Side-chain changes in a minibinder against a Solanum RNase H domain

The target is an RNase H type-1 domain-containing protein from Solanum.

Target sequence: MVDGCQHEIKIISLSWDRPHNSIYKLNTDGNALSNPGKIGGGGILRNDQGKMIHAFSIPLGTGTNNQADVQATFKGIHWCVQHGYRRIHLEIDSELLVKWLNASSKPPWKITHYIKELQTITSQLEFFQCNHTFRENNGTADLLSKWSHRFDTTQHFYTAISFRGW

Starting minibinder sequence: MDEVVRRLRERGIRATRTRDGDFYLAELRDPATGEVVGRYLFPADQPGLSVEEQVERQERLVRRRERRLAREAAR

Modelled complex:
Amino acid sequence: MVDGCQHEIKIISLSWDRPHNSIYKLNTDGNALSNPGKIGGGGILRNDQGKMIHAFSIPLGTGTNNQADVQATFKGIHWCVQHGYRRIHLEIDSELLVKWLNASSKPPWKITHYIKELQTITSQLEFFQCNHTFRENNGTADLLSKWSHRFDTTQHFYTAISFRGW
Amino acid sequence: MDEVVRRLRERGIRATRTRDGDFYLAELRDPATGEVVGRYLFPADQPGLSVEEQVERQERLVRRRERRLAREAAR
Repeated sequence: MVDGCQHEIKIISLSWDRPHNSIYKLNTDGNALSNPGKIGGGGILRNDQGKMIHAFSIPLGTGTNNQADVQATFKGIHWCVQHGYRRIHLEIDSELLVKWLNASSKPPWKITHYIKELQTITSQLEFFQCNHTFRENNGTADLLSKWSHRFDTTQHFYTAISFRGW
Repeated sequence: MDEVVRRLRERGIRATRTRDGDFYLAELRDPATGEVVGRYLFPADQPGLSVEEQVERQERLVRRRERRLAREAAR
């Protein structure tokens, strides 16, 4: 993490000791080439000091732009649960998805099962909060969602030591 | 044009800076086919590194991946 430091590289096992009180920030975004059409997603998880832990870019098949947003978010939260990140602040630039997740409005029937799955997986978290963010603050997730259209498989990104995945 | 993006492009590495300015996304291409074979995401804010050092670091990562892919293909 700190370049030029004398400390050993092995310390990069980053979640080893402090996650009890830490809240990790997850940004996600979806992208549709047409609506409906080819869709993809992207997201990035940062620790409480703003450093990247994980990011992804994922093709999602065919759907609407709302389906892209919901599915990208599900993939991001699912990764967090699988890897022991249980205190998550989600930021997304879809006001509709925020309202659906916070139960402030009913989702359309085509989205309902995705929202239910997302609610089920977020219920496994020790802490979960979902807020709207503006597009200019979501630019990494946005780029990753657009890049998903250039390949057929999920791409994962980690710190420099774990570029090959985990 | 962003200086890191320009310098990487001069070395045959296509890169884009995210709109929030936090990261660069670089594409690794197979020189024989032109296909994108991988992508790297690296922070724009790398304390203690000049633009030149950032470029060289990314170039080394690209070369390591090329060697790894070549070993995997030979299996």

All structures and binding effects described here were computed, not measured.

The first step was F23I, on the binder's second strand, where the phenylalanine lay against the target's I44, M52 and T140. Incorporating F23I was predicted to reduce affinity. The variant could not be placed reliably on the target, so its contacts are unknown. A shorter, branched isoleucine probably could not cover the same surface as the flat ring.

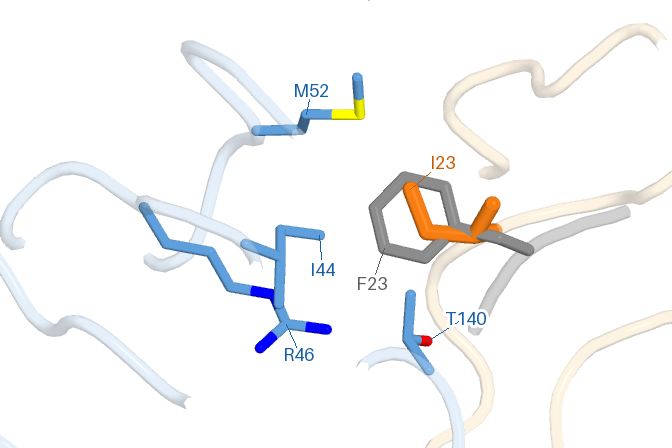
F23I beside target I44, R46, M52 and T140, with the old side chain in gray, the new one in orange and target residues in blue. The close-ups each come from a single predicted structure, whose polar contacts are dashed; the description keeps to bonds found in a majority of the models.

Next came L41W, on the third strand, where the leucine touched the target's M52 and F157. In comparison to the parent sequence, the binder carrying L41W showed a loss of predicted affinity. Its position on the target was uncertain. Tryptophan is hydrophobic too, but may have been too bulky for the space.

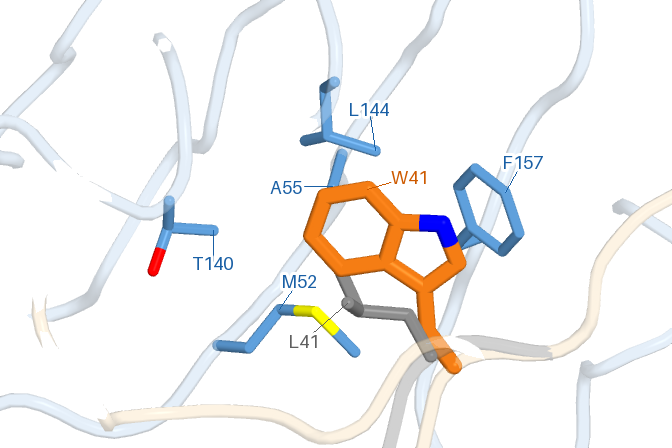
L41W laid onto the parent's pose, with target M52, A55, T140, L144 and F157.

F23H put a different ring in place of the phenylalanine that met target I44, M52 and T140. Benchmarked against the parent sequence, this variant ranked lower for predicted binding. No dependable binding geometry emerged. Histidine is smaller and more polar, likely a poor match for the greasy isoleucine and methionine opposite.

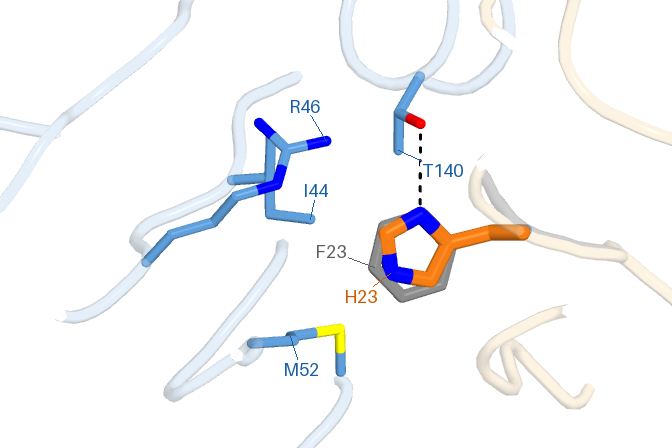
F23H with target I44, R46, M52 and T140.

Y40R replaced a third-strand tyrosine that only grazed the target's F157. For Y40R, predicted binding was much higher, and the variant became the parent sequence. The arginine also just brushed F157, and the differences lay elsewhere. Binder D20 gained contact with target N137, binder E27 formed a hydrogen bond to target W147, and binder V36 reached target F151, which binder R39 no longer touched. The arginine's own contacts did not explain the gain, which may have come from a shift in how the binder sat.

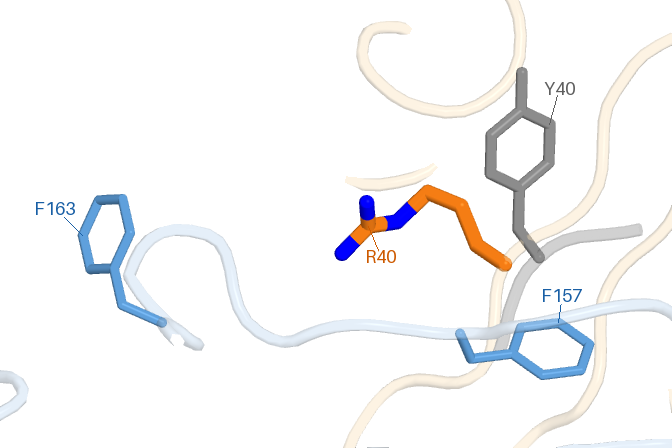
Y40R with target F157 and F163.

E27Q altered a second-strand glutamate that made a salt bridge with target R150 and a hydrogen bond to target W147. Checked in silico, it looked like a major downgrade. Glutamine still rested against W147 but made neither bond. A potentially repulsive approach of binder R14 to R150 also disappeared, without rescuing the variant. Since the two side chains are nearly the same shape, the negative charge was probably what mattered.

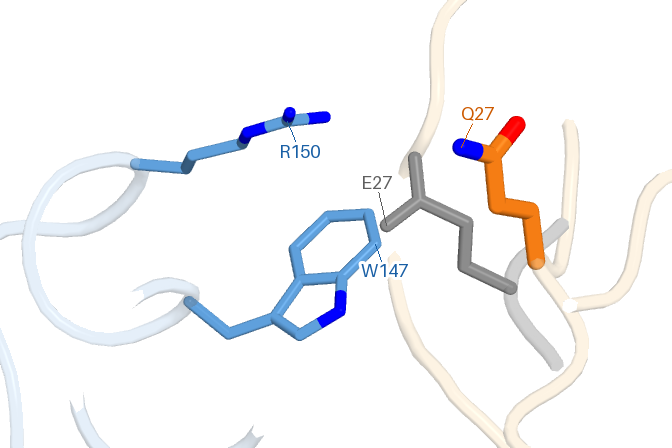
E27Q with target W147 and R150.

L41K returned to the leucine that sat against target M52 and F157. Incorporating it was predicted to reduce affinity sharply, and the modelled complex was too uncertain to interpret. Lysine's charged tip would be costly to bury between these nonpolar side chains, a plausible cause of the loss.

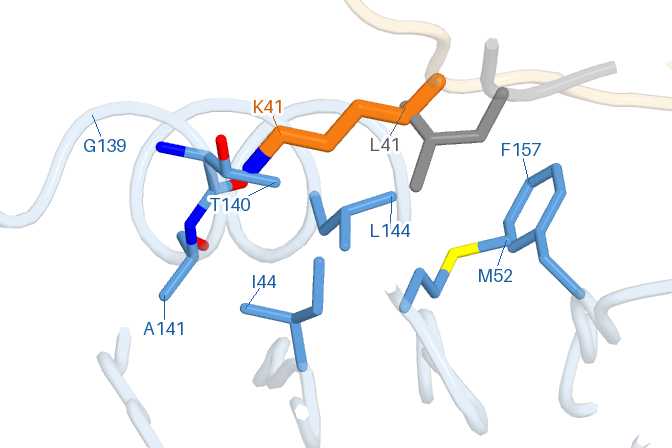
L41K laid onto the parent's pose, with target residues including I44, M52, L144 and F157.

R19Y changed a binder loop arginine lying near two like charges, the target's R135 and K146. Relative to the parent sequence, the binder carrying R19Y showed a large loss of predicted affinity and had no trustworthy placement. Removing repulsion might have been expected to help, so those contacts did not explain the result. In the starting design this arginine had also formed a salt bridge with target D142, hinting that its surroundings were not wholly unfavorable.

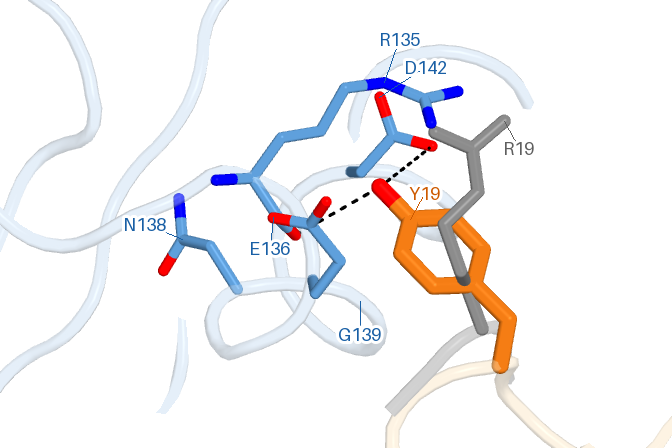
R19Y with target R135, E136, N138, G139 and D142.

T18W changed the neighboring loop threonine, which touched target T140 and L143. Benchmarked against the parent sequence, the variant ranked far lower for predicted binding. How it would dock remained unresolved. The loop ran close to a target helix here, probably leaving too little room for an indole ring.

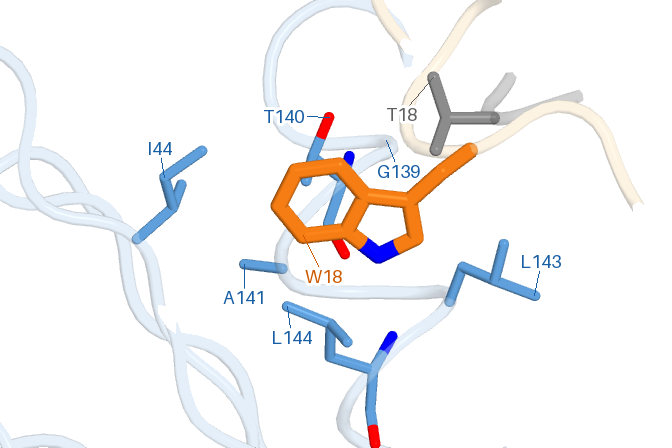
T18W laid onto the parent's pose, with target residues including G139, T140, L143 and L144.

L25I concerned a second-strand leucine nestled among the target's L143, W147 and F157. For L25I, computed binding was much lower, and no reliable arrangement of the two proteins was found. Isoleucine has the same atoms as leucine but branches nearer the backbone, which suggests that this hydrophobic patch was sensitive to shape.

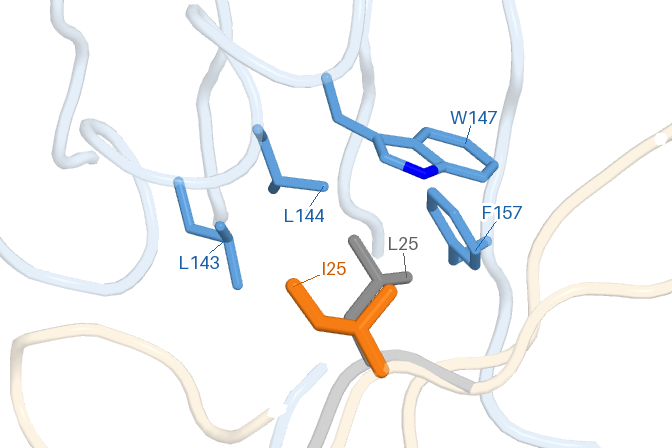
L25I laid onto the parent's pose, with target L143, L144, W147 and F157.

F23L put leucine at the binder position facing target I44, M52 and T140. Checked in silico, it looked like a severe downgrade, with a docking too doubtful to read contacts from. Together with isoleucine and histidine, leucine suggested that neither hydrophobicity nor a ring was enough alone, and that phenylalanine suited the site by offering both.

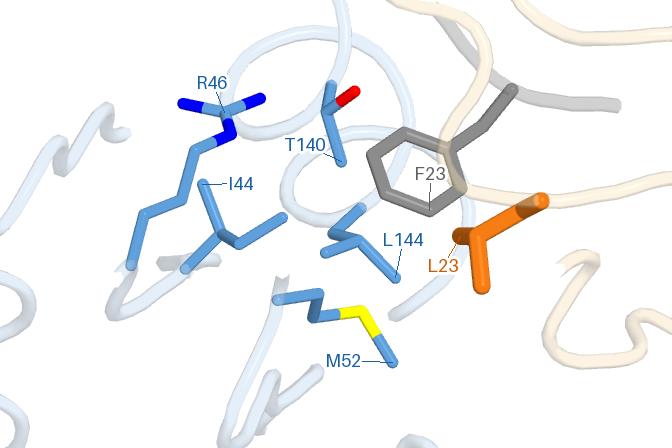
F23L with target I44, R46, M52, T140 and L144.

L41Y exchanged the leucine beside target M52 and F157 for tyrosine. Incorporating this change was predicted to reduce affinity greatly, and the variant's contacts could not be established. Tryptophan, lysine and tyrosine all reach farther than leucine and all carry a polar group, so the site seemed to prefer something compact and wholly nonpolar.

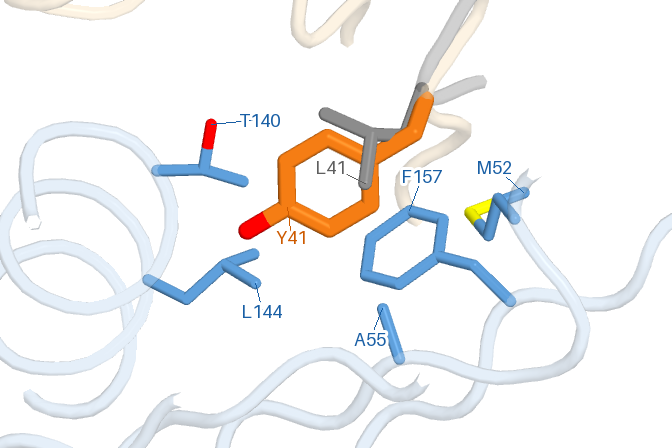
L41Y laid onto the parent's pose, with target M52, A55, T140, L144 and F157.

D22E lengthened a binder loop aspartate that formed a salt bridge with target R46. Compared with the parent sequence, the binder carrying D22E showed a steep loss of predicted affinity. Its binding geometry was unclear. The charge was preserved, so the extra methylene may have misplaced the carboxylate or disturbed the loop's shape.

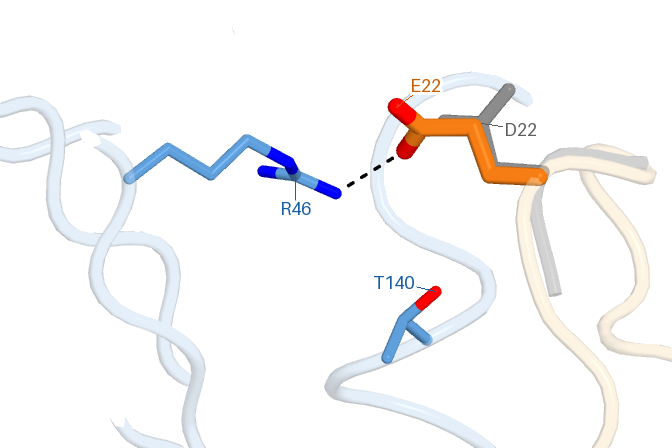
D22E with target R46 and T140.

R39G removed a third-strand side chain that lay against target W147, Q155 and F157 and hydrogen-bonded to Q155. Benchmarked against the parent sequence, the variant ranked far higher for predicted binding, and it was carried forward with Y40R. Glycine barely reached those three residues, and the hydrogen bond from binder E27 to target W147 was lost as well. However, binder R14 and R29 no longer sat close to the like charge of target R150. Less repulsion, or less crowding around W147, may have outweighed the lost contacts.

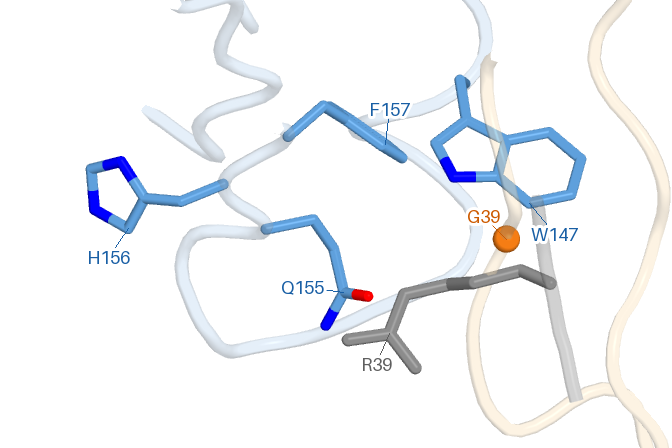
R39G with target W147, Q155, H156 and F157.

D20N changed a binder loop aspartate that touched target N137, G139 and T140, with hydrogen bonds to the backbone of G139 and T140 and to the T140 side chain. For D20N, predicted binding was much lower. Asparagine only skimmed this region and made none of those bonds. Target T140 gained a hydrogen bond from binder D22, but lost one from binder T18 and its contact with binder F23, while binder R29 again approached target R150. Backbone NH groups near the start of a helix welcome a carboxylate, so the neutral amide probably loosened an anchor for the whole loop.

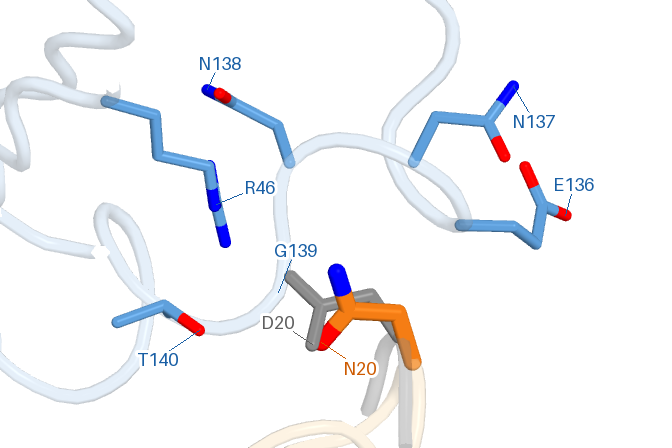
D20N with target R46, E136, N137, N138, G139 and T140.

F23L was then tried in the R39G/Y40R parent sequence, where the phenylalanine still contacted target I44, M52 and T140. Checked in silico, it again looked like a major downgrade. This time the contacts could be read, and leucine kept only T140. Binder T18 lost its hydrogen bond to that residue, binder D20 drew away from target N137 and G139, and binder R29 moved near target R150. The ring apparently both reached the hydrophobic patch and helped seat the adjacent loop.

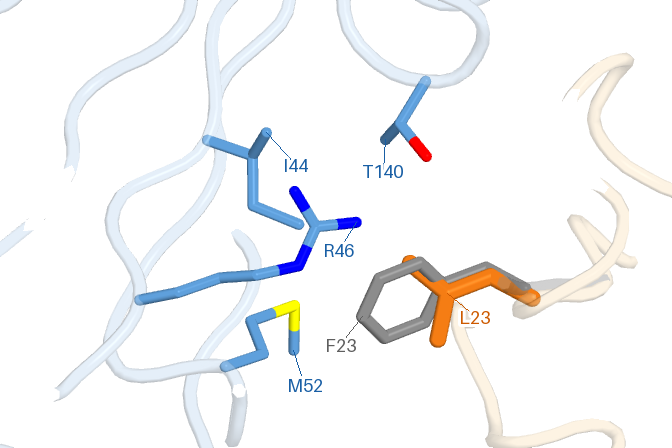
F23L with target I44, R46, M52 and T140.

The best design overall was R39G/Y40R, with far better predicted binding than the starting minibinder and a confidently modelled interface.

Final sequence: MDEVVRRLRERGIRATRTRDGDFYLAELRDPATGEVVGGRLFPADQPGLSVEEQVERQERLVRRRERRLAREAAR

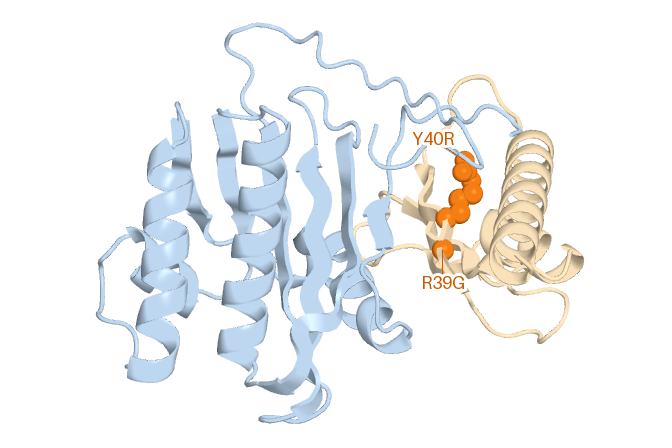
The final complex, with the target in pale blue, the binder in pale orange and the side chains that differ from the start as orange spheres.

For this target, the predictions favored a closely fitted hydrophobic center. That meant phenylalanine at binder position 23 against target I44, M52 and T140, leucine at 25 against target L143, W147 and F157, and leucine at 41 against target M52 and F157. Binder T16, on target L143, and binder V36, on target W147, R150 and F151, extended the interface, though neither was varied.

Around that center, the predictions favored acidic side chains on the binder: aspartate at 20 for the target's G139 and T140, aspartate at 22 for its R46, and glutamate at 27 for its R150. They also preferred a small threonine at binder position 18, hydrogen-bonded to target T140, and glycine over arginine at 39. Arginine beat tyrosine at binder positions 19 and 40, for reasons the contacts left unclear.

The changes to avoid, by these predictions, were neutralizing binder D20 or E27, lengthening D22, adding bulk at 18, putting large or charged residues at 41, and swapping F23 or L25 even for close relatives. Keeping the binder's positive charges away from target R150 may also help.